The site on this target, an LprI-like (lysozyme inhibitor) N-terminal domain-containing protein from Rhodobacterales, posed a problem of mixed chemistry. Aromatic and aliphatic side chains lay along its helices among arginines and glutamates, so a binder had to meet greasy and charged surface side by side. All structures and outcomes described here were computed predictions of the interface, and none was measured.

The target sequence: MKRLLAAMLCAFCVPSAVFSDPATECGGSSQVEIGACVAETLERVDLTVDIYLGFAMRAAEALDEITGRSSAVPALDAGQAAWSAYRDAHCDYVGATFGGGSGTAIGVDSCKIKLGRDRAEDLMRYAQ

The starting design, a 64-residue helical minibinder: DEYSEFLREELLQAIRLVIRMAGNSKEAREKIRKLVEAYLPDMKDEDKEEAKEEVQKVIEEGLQ

Folding the sequences together gives this model.
Amino acid sequence: MKRLLAAMLCAFCVPSAVFSDPATECGGSSQVEIGACVAETLERVDLTVDIYLGFAMRAAEALDEITGRSSAVPALDAGQAAWSAYRDAHCDYVGATFGGGSGTAIGVDSCKIKLGRDRAEDLMRYAQ
Amino acid sequence: DEYSEFLREELLQAIRLVIRMAGNSKEAREKIRKLVEAYLPDMKDEDKEEAKEEVQKVIEEGLQ
Repeated sequence: MKRLLAAMLCAFCVPSAVFSDPATECGGSSQVEIGACVAETLERVDLTVDIYLGFAMRAAEALDEITGRSSAVPALDAGQAAWSAYRDAHCDYVGATFGGGSGTAIGVDSCKIKLGRDRAEDLMRYAQ
Repeated sequence: DEYSEFLREELLQAIRLVIRMAGNSKEAREKIRKLVEAYLPDMKDEDKEEAKEEVQKVIEEGLQ
């Protein structure tokens, strides 16, 4: 019991699984409320991806100027396009796993949020 | 609440990055406005006021 309590405290010092599942994060009393919350969450995530990409691109431009190479900018651009296509395709598959069920939109949006957060983290590191 | 604190931390992290990268430019102000508009409505009212104060403080510190 005391070891389990200590592990729980350490888990709170590290980002917990509670904030890694968008639908659980939203909490919500109903599918309508959860659906609205994940849709708004996805809008925020997409906004941060767009903003962070802009700064990461500036960092890539600066690197190519310093090195005299034409490599970082095109690689970041191509990587972003591939990431976007992958997110859409993969989350379409996740949606299909619902078989037309009522939770499909929440599942698709949650999938996009998770991948978007991962990408935003990468882009933030590239920007700095 | 815990969710509002999470949102506030995300918002402030994003604003600090924008200020570091774009300073007091028109671009920075527009991006900060968009971020605030996206994050504040999902916070509890009490947490909104605290978040607004912290956002203002971060902007002022970043412009020094």

From the binder's first helix, Leu17, Val18, Met21 and Ala22 gathered around target Phe55, while Tyr3 hydrogen-bonded to target Arg44. The second helix ran past target Arg58, Ile51, Leu47 and Arg44. Each mutant was made from, and compared with, the best design so far, called the working design.

K34M/Y39L changed the second helix, where Lys34 had grazed target Leu47 and Tyr39 had rested on target Arg44. With both changes in place, binding was expected to fall sharply. No reliable pose emerged, so there were no new contacts to explain the loss or assign it to either change.

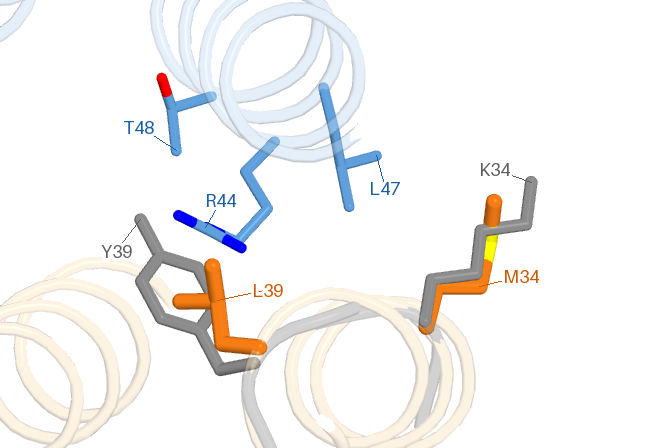
K34M/Y39L laid onto the earlier pose near target Arg44, Leu47 and Thr48, with old side chains gray, new ones orange and target residues blue. Each close-up shows one of several predicted models, with close polar atoms joined by dashes; the description keeps to bonds found in a majority of the models.

E10Y/L35V replaced Glu10 in the first helix, which had just reached target Arg117, and Leu35 in the second, which had lain against target Leu47 and Ile51. In short, the prediction was much worse binding. The pose was again uncertain. Valine may have been too short for that hydrophobic patch, though the tyrosine could also have been responsible.

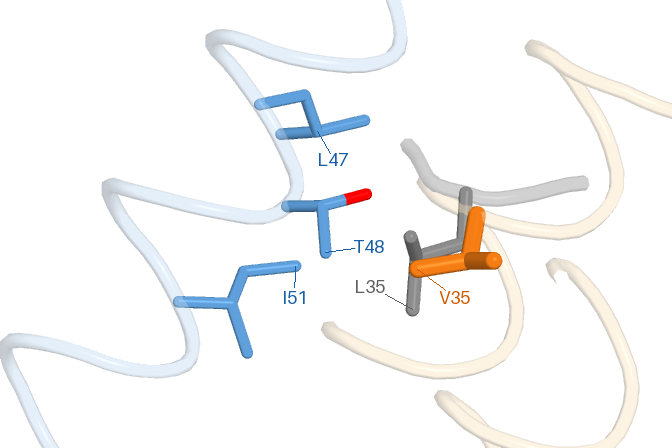
L35V beside target Leu47, Thr48 and Ile51.

F6M exchanged a first-helix ring that had only brushed target Glu25 and Arg117. By the model's reckoning, this mutant was a stronger binder, and it became the working design. Met6 settled against target Glu25, perhaps because a flexible chain fitted where a rigid ring could not.

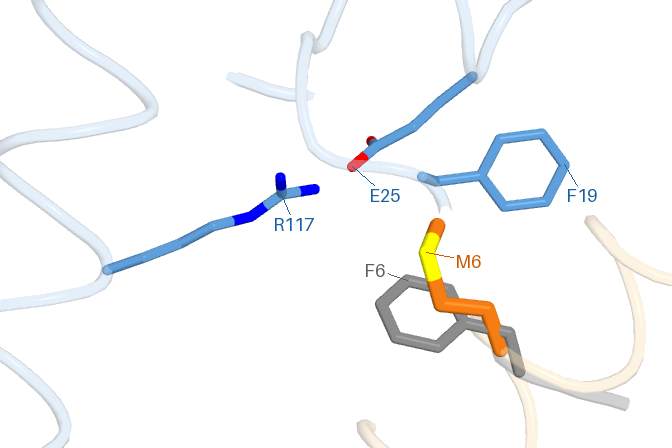
F6M with target Phe19, Glu25 and Arg117.

Q13K/V18I altered the first helix, where Gln13 had contacted target Met124 and Val18 target Phe55. Once both changes were made, binding was expected to decrease. Yet Lys13 kept its contact and added a salt bridge to target Glu121, and Ile18 reached target Ile51 as well as Phe55. These contacts did not explain the loss.

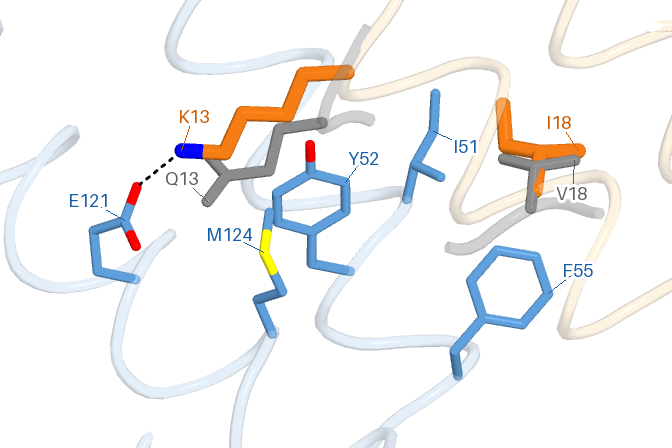
Q13K/V18I among target Ile51, Phe55, Glu121 and Met124.

A14Q lengthened a first-helix residue that had sat against target Tyr52. The forecast here was better binding, and the change was kept. Gln14 hydrogen-bonded to that tyrosine, suggesting that an amide suited the ring's polar hydroxyl. Elsewhere, binder Asp42 came against target Glu40, while binder Tyr3 and Met6 left target Glu25 and binder Gln13 left target Met124.

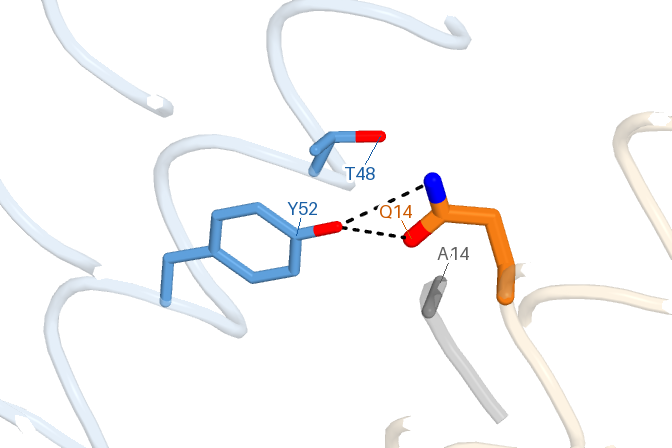
A14Q with target Thr48 and Tyr52.

K31G/P41A/A51V removed the second helix's Lys31, which had stretched across target Ile51 and Phe55, and changed binder Pro41 and Ala51, in the second and third helices, neither of which had steadily touched the target. The model rated this mutant a stronger binder, and all three changes were carried forward. Gly31 only skimmed target Ile51, and the other two stayed off the interface. However, binder Gln14 gained a hydrogen bond to target Thr48, binder Met6 returned to target Glu25, and binder Met21 took over from Leu17 on target Tyr52. Losing the long lysine may have let the helices settle differently, but no change was tested alone.

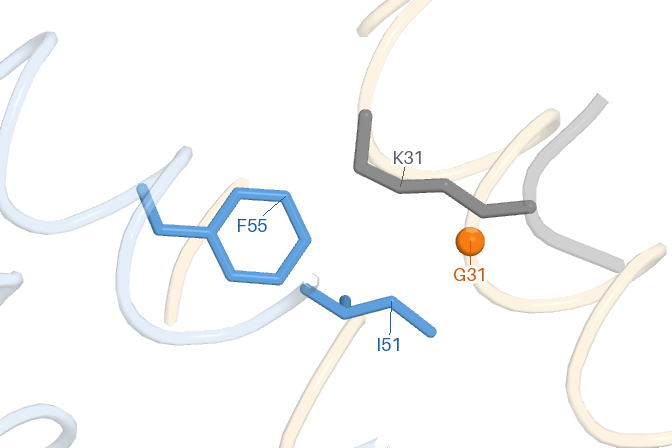
K31G opposite target Ile51 and Phe55.

L7E put an acid in the first helix, where Leu7 had lightly touched target Arg44. With this change, binding was expected to drop steeply. Glu7 did form a salt bridge with that arginine, so the visible contact did not account for the result. The leucine may have supported the binder's own packing, or stripping water from the carboxylate may have cost more than the bridge returned.

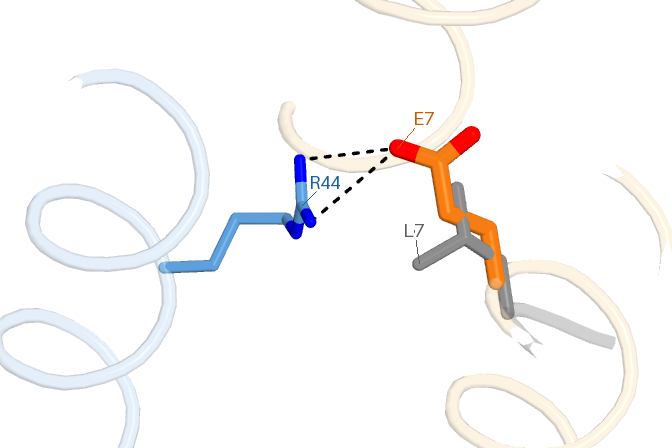
L7E next to target Arg44.

D42Y replaced a second-helix aspartate that had formed a salt bridge with target Arg44 while pressing against the like charge of target Glu40. In brief, the prediction was worse binding. Tyr42 lay on Glu40 and hydrogen-bonded to target Glu43, without the bridge. A bulky ring may have fitted poorly on this charged edge, even though it removed the repulsion.

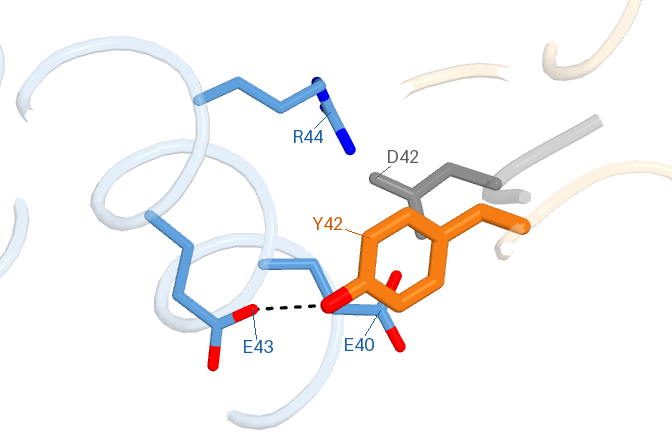
D42Y among target Glu40, Glu43 and Arg44.

L17A/A22G trimmed two first-helix residues: Leu17, by then resting on target Met124, and Ala22, on target Phe55. As modelled, the mutant bound more strongly, and it became the working design. Ala17 only grazed target Tyr52 and Met124, and Gly22 only grazed Phe55. Binder Ala28 now met Phe55, while binder Glu27 lost its packing against target Arg58. Less bulk plausibly let the target's ring sit better between the two helices, though the credit belonged to the pair.

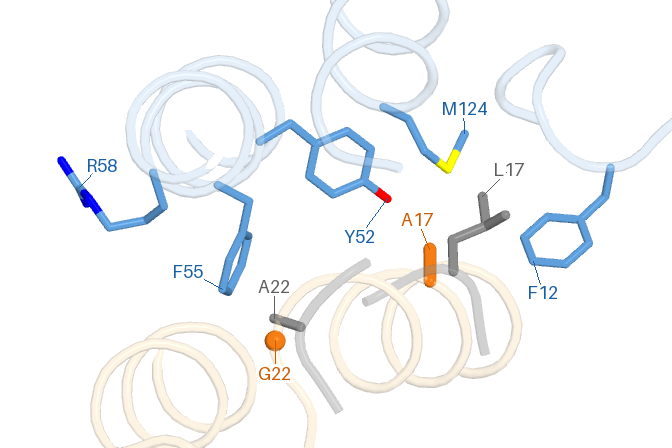
L17A/A22G near target Tyr52, Phe55, Arg58 and Met124.

Q13A/D42P changed Gln13, now without a steady partner, and Asp42, still beside target Glu40 and Arg44. Taken together, the changes were expected to leave binding level, so the working design stood. Ala13 made no lasting contact, and Pro42 scarcely reached either charged residue. Losing an attraction and a repulsion together may have cancelled out, which would point to the ring as the trouble in D42Y.

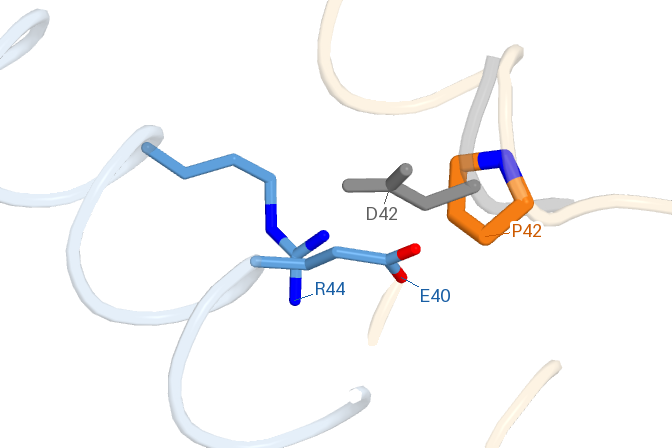
D42P beside target Glu40 and Arg44.

L35R placed a charge where the second helix's Leu35 had covered target Leu47 and Ile51. The short version was far worse predicted binding. The binder took a different pose, in which Arg35 had no steady partner. The aliphatic patch probably could not accommodate a charged group, and the result was consistent with a role for Leu35 in the E10Y/L35V loss.

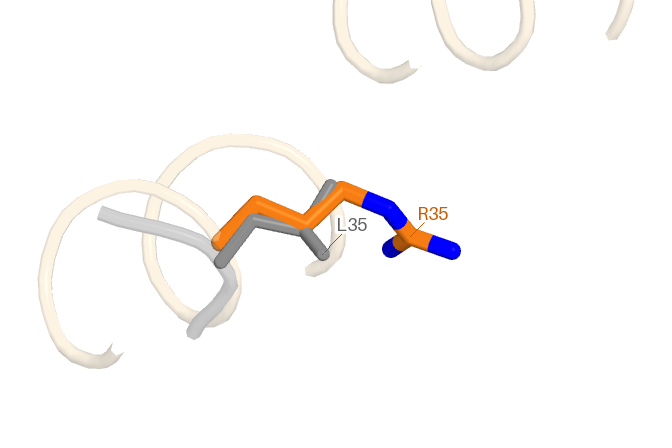
L35R, with the old binder laid onto the new pose.

Q13E made an acid of the first helix's Gln13, which had no regular contact with the target. The model judged the mutant about as good a binder as the working design, and it was not adopted. Glu13 found no partner either, presumably leaving its charge in water.

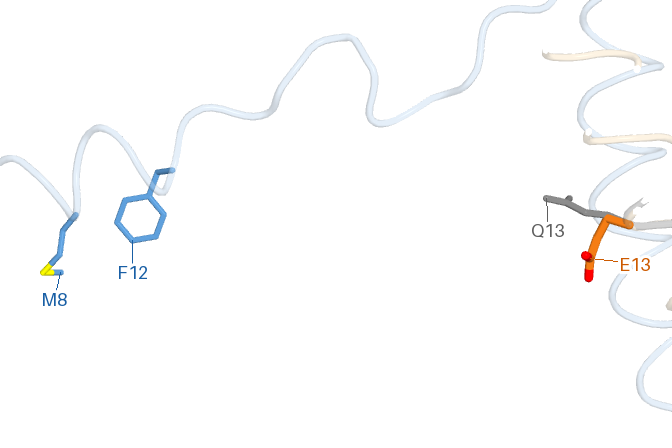
Q13E with target Met8 and Phe12.

Y3E/R20P/M21V changed three first-helix residues. Tyr3 had lain on target Cys26 and Cys37 and hydrogen-bonded to Arg44, Arg20 had brushed target Met124 and Gln128, and Met21 had nestled among target Tyr52, Phe55, Met124 and Ala127. With all three replaced, binding was expected to decrease greatly. Glu3 sat near the like charge of target Glu40, Pro20 made no steady contact, and Val21 no longer reached Tyr52. Binder Gln14 also lost target Thr48. Repulsion, a proline-strained helix and a less well filled pocket were all plausible causes that could not be separated.

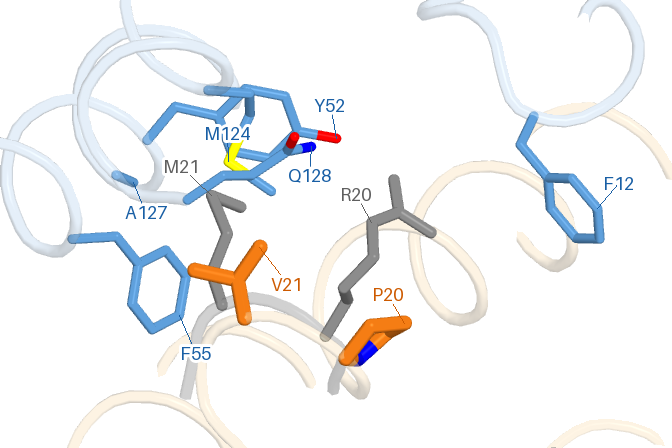
R20P/M21V near target Tyr52, Phe55, Met124, Ala127 and Gln128.

M21K/A28E put charges in place of Met21, in that same hydrophobic pocket, and the second helix's Ala28, on target Phe55. The prediction, in short, was much weaker binding. The pose shifted, Lys21 kept only target Met124, and binder Gln14 lost its hydrogen bond to target Tyr52. Glu28 stayed on Phe55 and gained a salt bridge to target Arg58. A charged amine's poor fit to the pocket seemed the likelier cause, although the glutamate may have contributed.

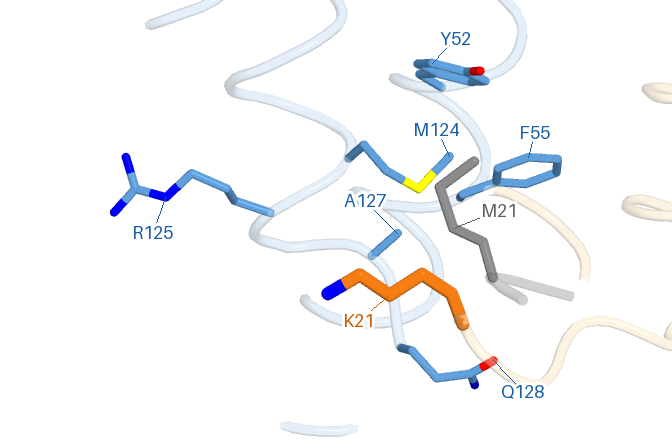
M21K among target Tyr52, Phe55, Met124 and Ala127.

G31A added a methyl group to the second helix, where Gly31 had barely reached target Ile51. By the model's estimate, the mutant matched the working design, so glycine stayed. Ala31 contacted target Ile51 and Phe55, and binder Glu27 regained its packing on target Arg58. Either small residue apparently suited the position.

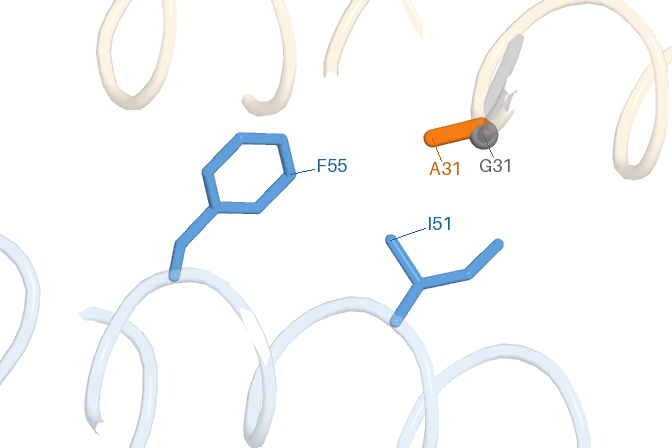
G31A opposite target Ile51 and Phe55.

Q13A, this time alone, shortened a first-helix side chain with no steady target partner. After this change, binding was expected to stay level, and the mutant was set aside. Ala13 was equally unengaged, which suggested that D42P had also been roughly neutral in the earlier pair.

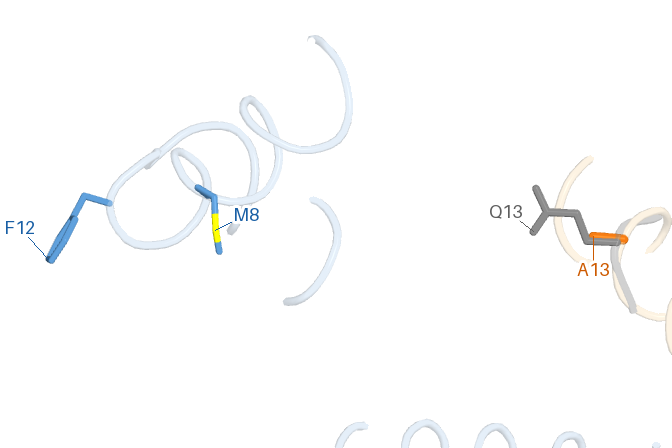
Q13A with target Met8 and Phe12.

L7Q put a neutral amide in place of Leu7, at the fringe of target Arg44. The computed verdict was worse binding. Gln7 only brushed target Thr41 and Arg44. Contacts rearranged elsewhere: among other shifts, binder Tyr3 lost its hydrogen bond to Arg44 as binder Ala38 came against that arginine. Since both polar replacements fared poorly, the leucine's hydrophobic bulk may have helped position the helices.

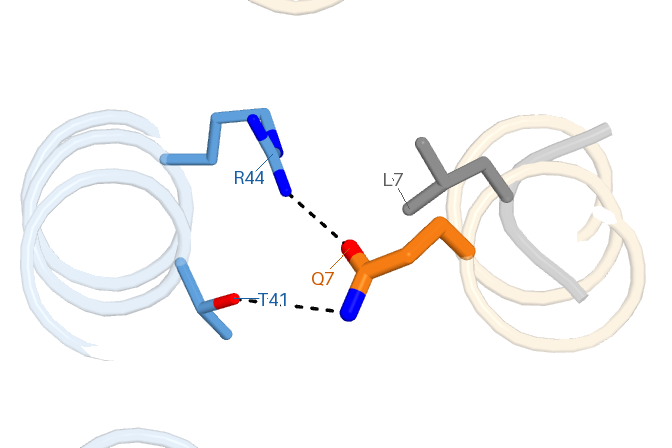
L7Q next to target Thr41 and Arg44.

R20D reversed the charge of the first helix's Arg20, which had skimmed target Met124 and Gln128. The model found the mutant about as strong a binder as the working design, which was retained. Asp20 had no steady contact, so the arginine's glancing ones had probably added little.

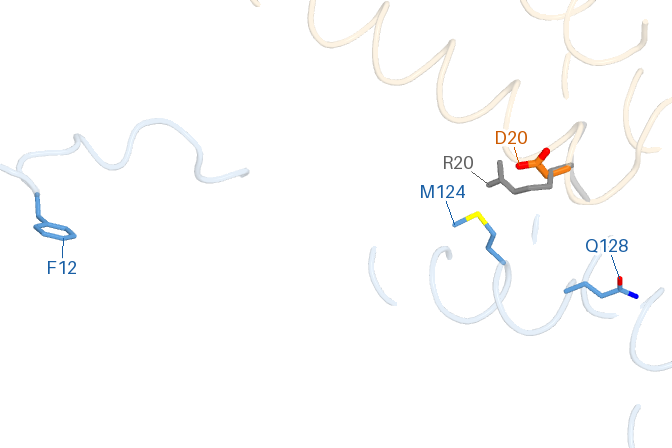
R20D near target Phe12, Met124 and Gln128.

Q13E/Y39H changed the unengaged Gln13 and the second helix's Tyr39, which had rested on target Arg44. With the two combined, binding was expected to hold steady, and neither was kept. Glu13 remained free, while His39 lay on the arginine, suggesting that another flat ring could serve there. Binder Glu10 gained a salt bridge to Arg44, perhaps offsetting contacts lost between binder Gln14 and target Thr48 and Tyr52, and between binder Ala28 and target Phe55.

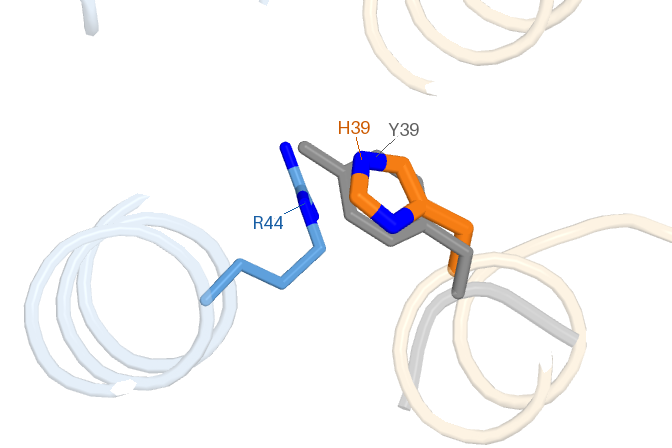
Y39H against target Arg44.

The best design overall carried F6M/A14Q/L17A/A22G/K31G/P41A/A51V. It was predicted to bind far better than the start, with a confidently modelled interface.

Its sequence: DEYSEMLREELLQQIRAVIRMGGNSKEAREGIRKLVEAYLADMKDEDKEEVKEEVQKVIEEGLQ

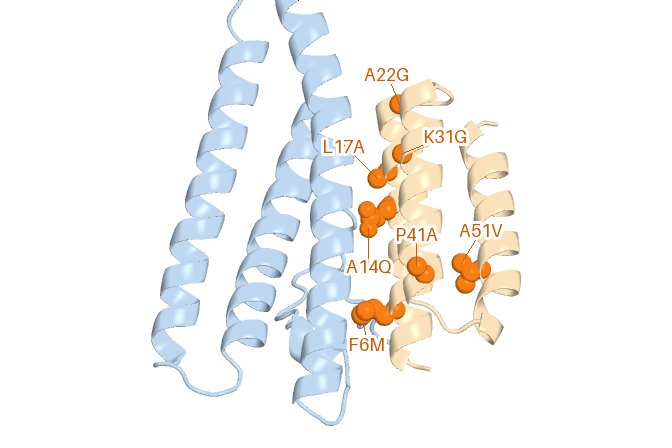
The final complex, with the target pale blue, the binder pale orange and the side chains that differ from the start as orange spheres.

The predictions favored a binder that covered the target's hydrophobic center with nonpolar side chains: Met21 among target Tyr52, Phe55, Met124 and Ala127, Leu35 on target Leu47 and Ile51, and Val18 and Ala28 on target Phe55. Around these they favored small residues at binder positions 17, 22 and 31, although those gains came from combined changes. Two single changes helped: glutamine at 14, which ended up hydrogen-bonded to target Thr48 and Tyr52, and methionine at 6, against target Glu25. At the charged edge, the best design met target Arg44 with Tyr3, Tyr39 and Asp42, with histidine apparently acceptable at 39 and proline at 42. Binder position 13 tolerated alanine or glutamate, and 20 tolerated aspartate.

The predictions disfavored a charge at binder position 35, polar replacements for Leu7 and a bulky ring at 42, as well as the combinations that replaced Met21 or changed Lys34 and Tyr39 together. Several mutants gained a salt bridge and still lost predicted binding, so a new charge pair was a poor reason to give up a hydrophobic side chain.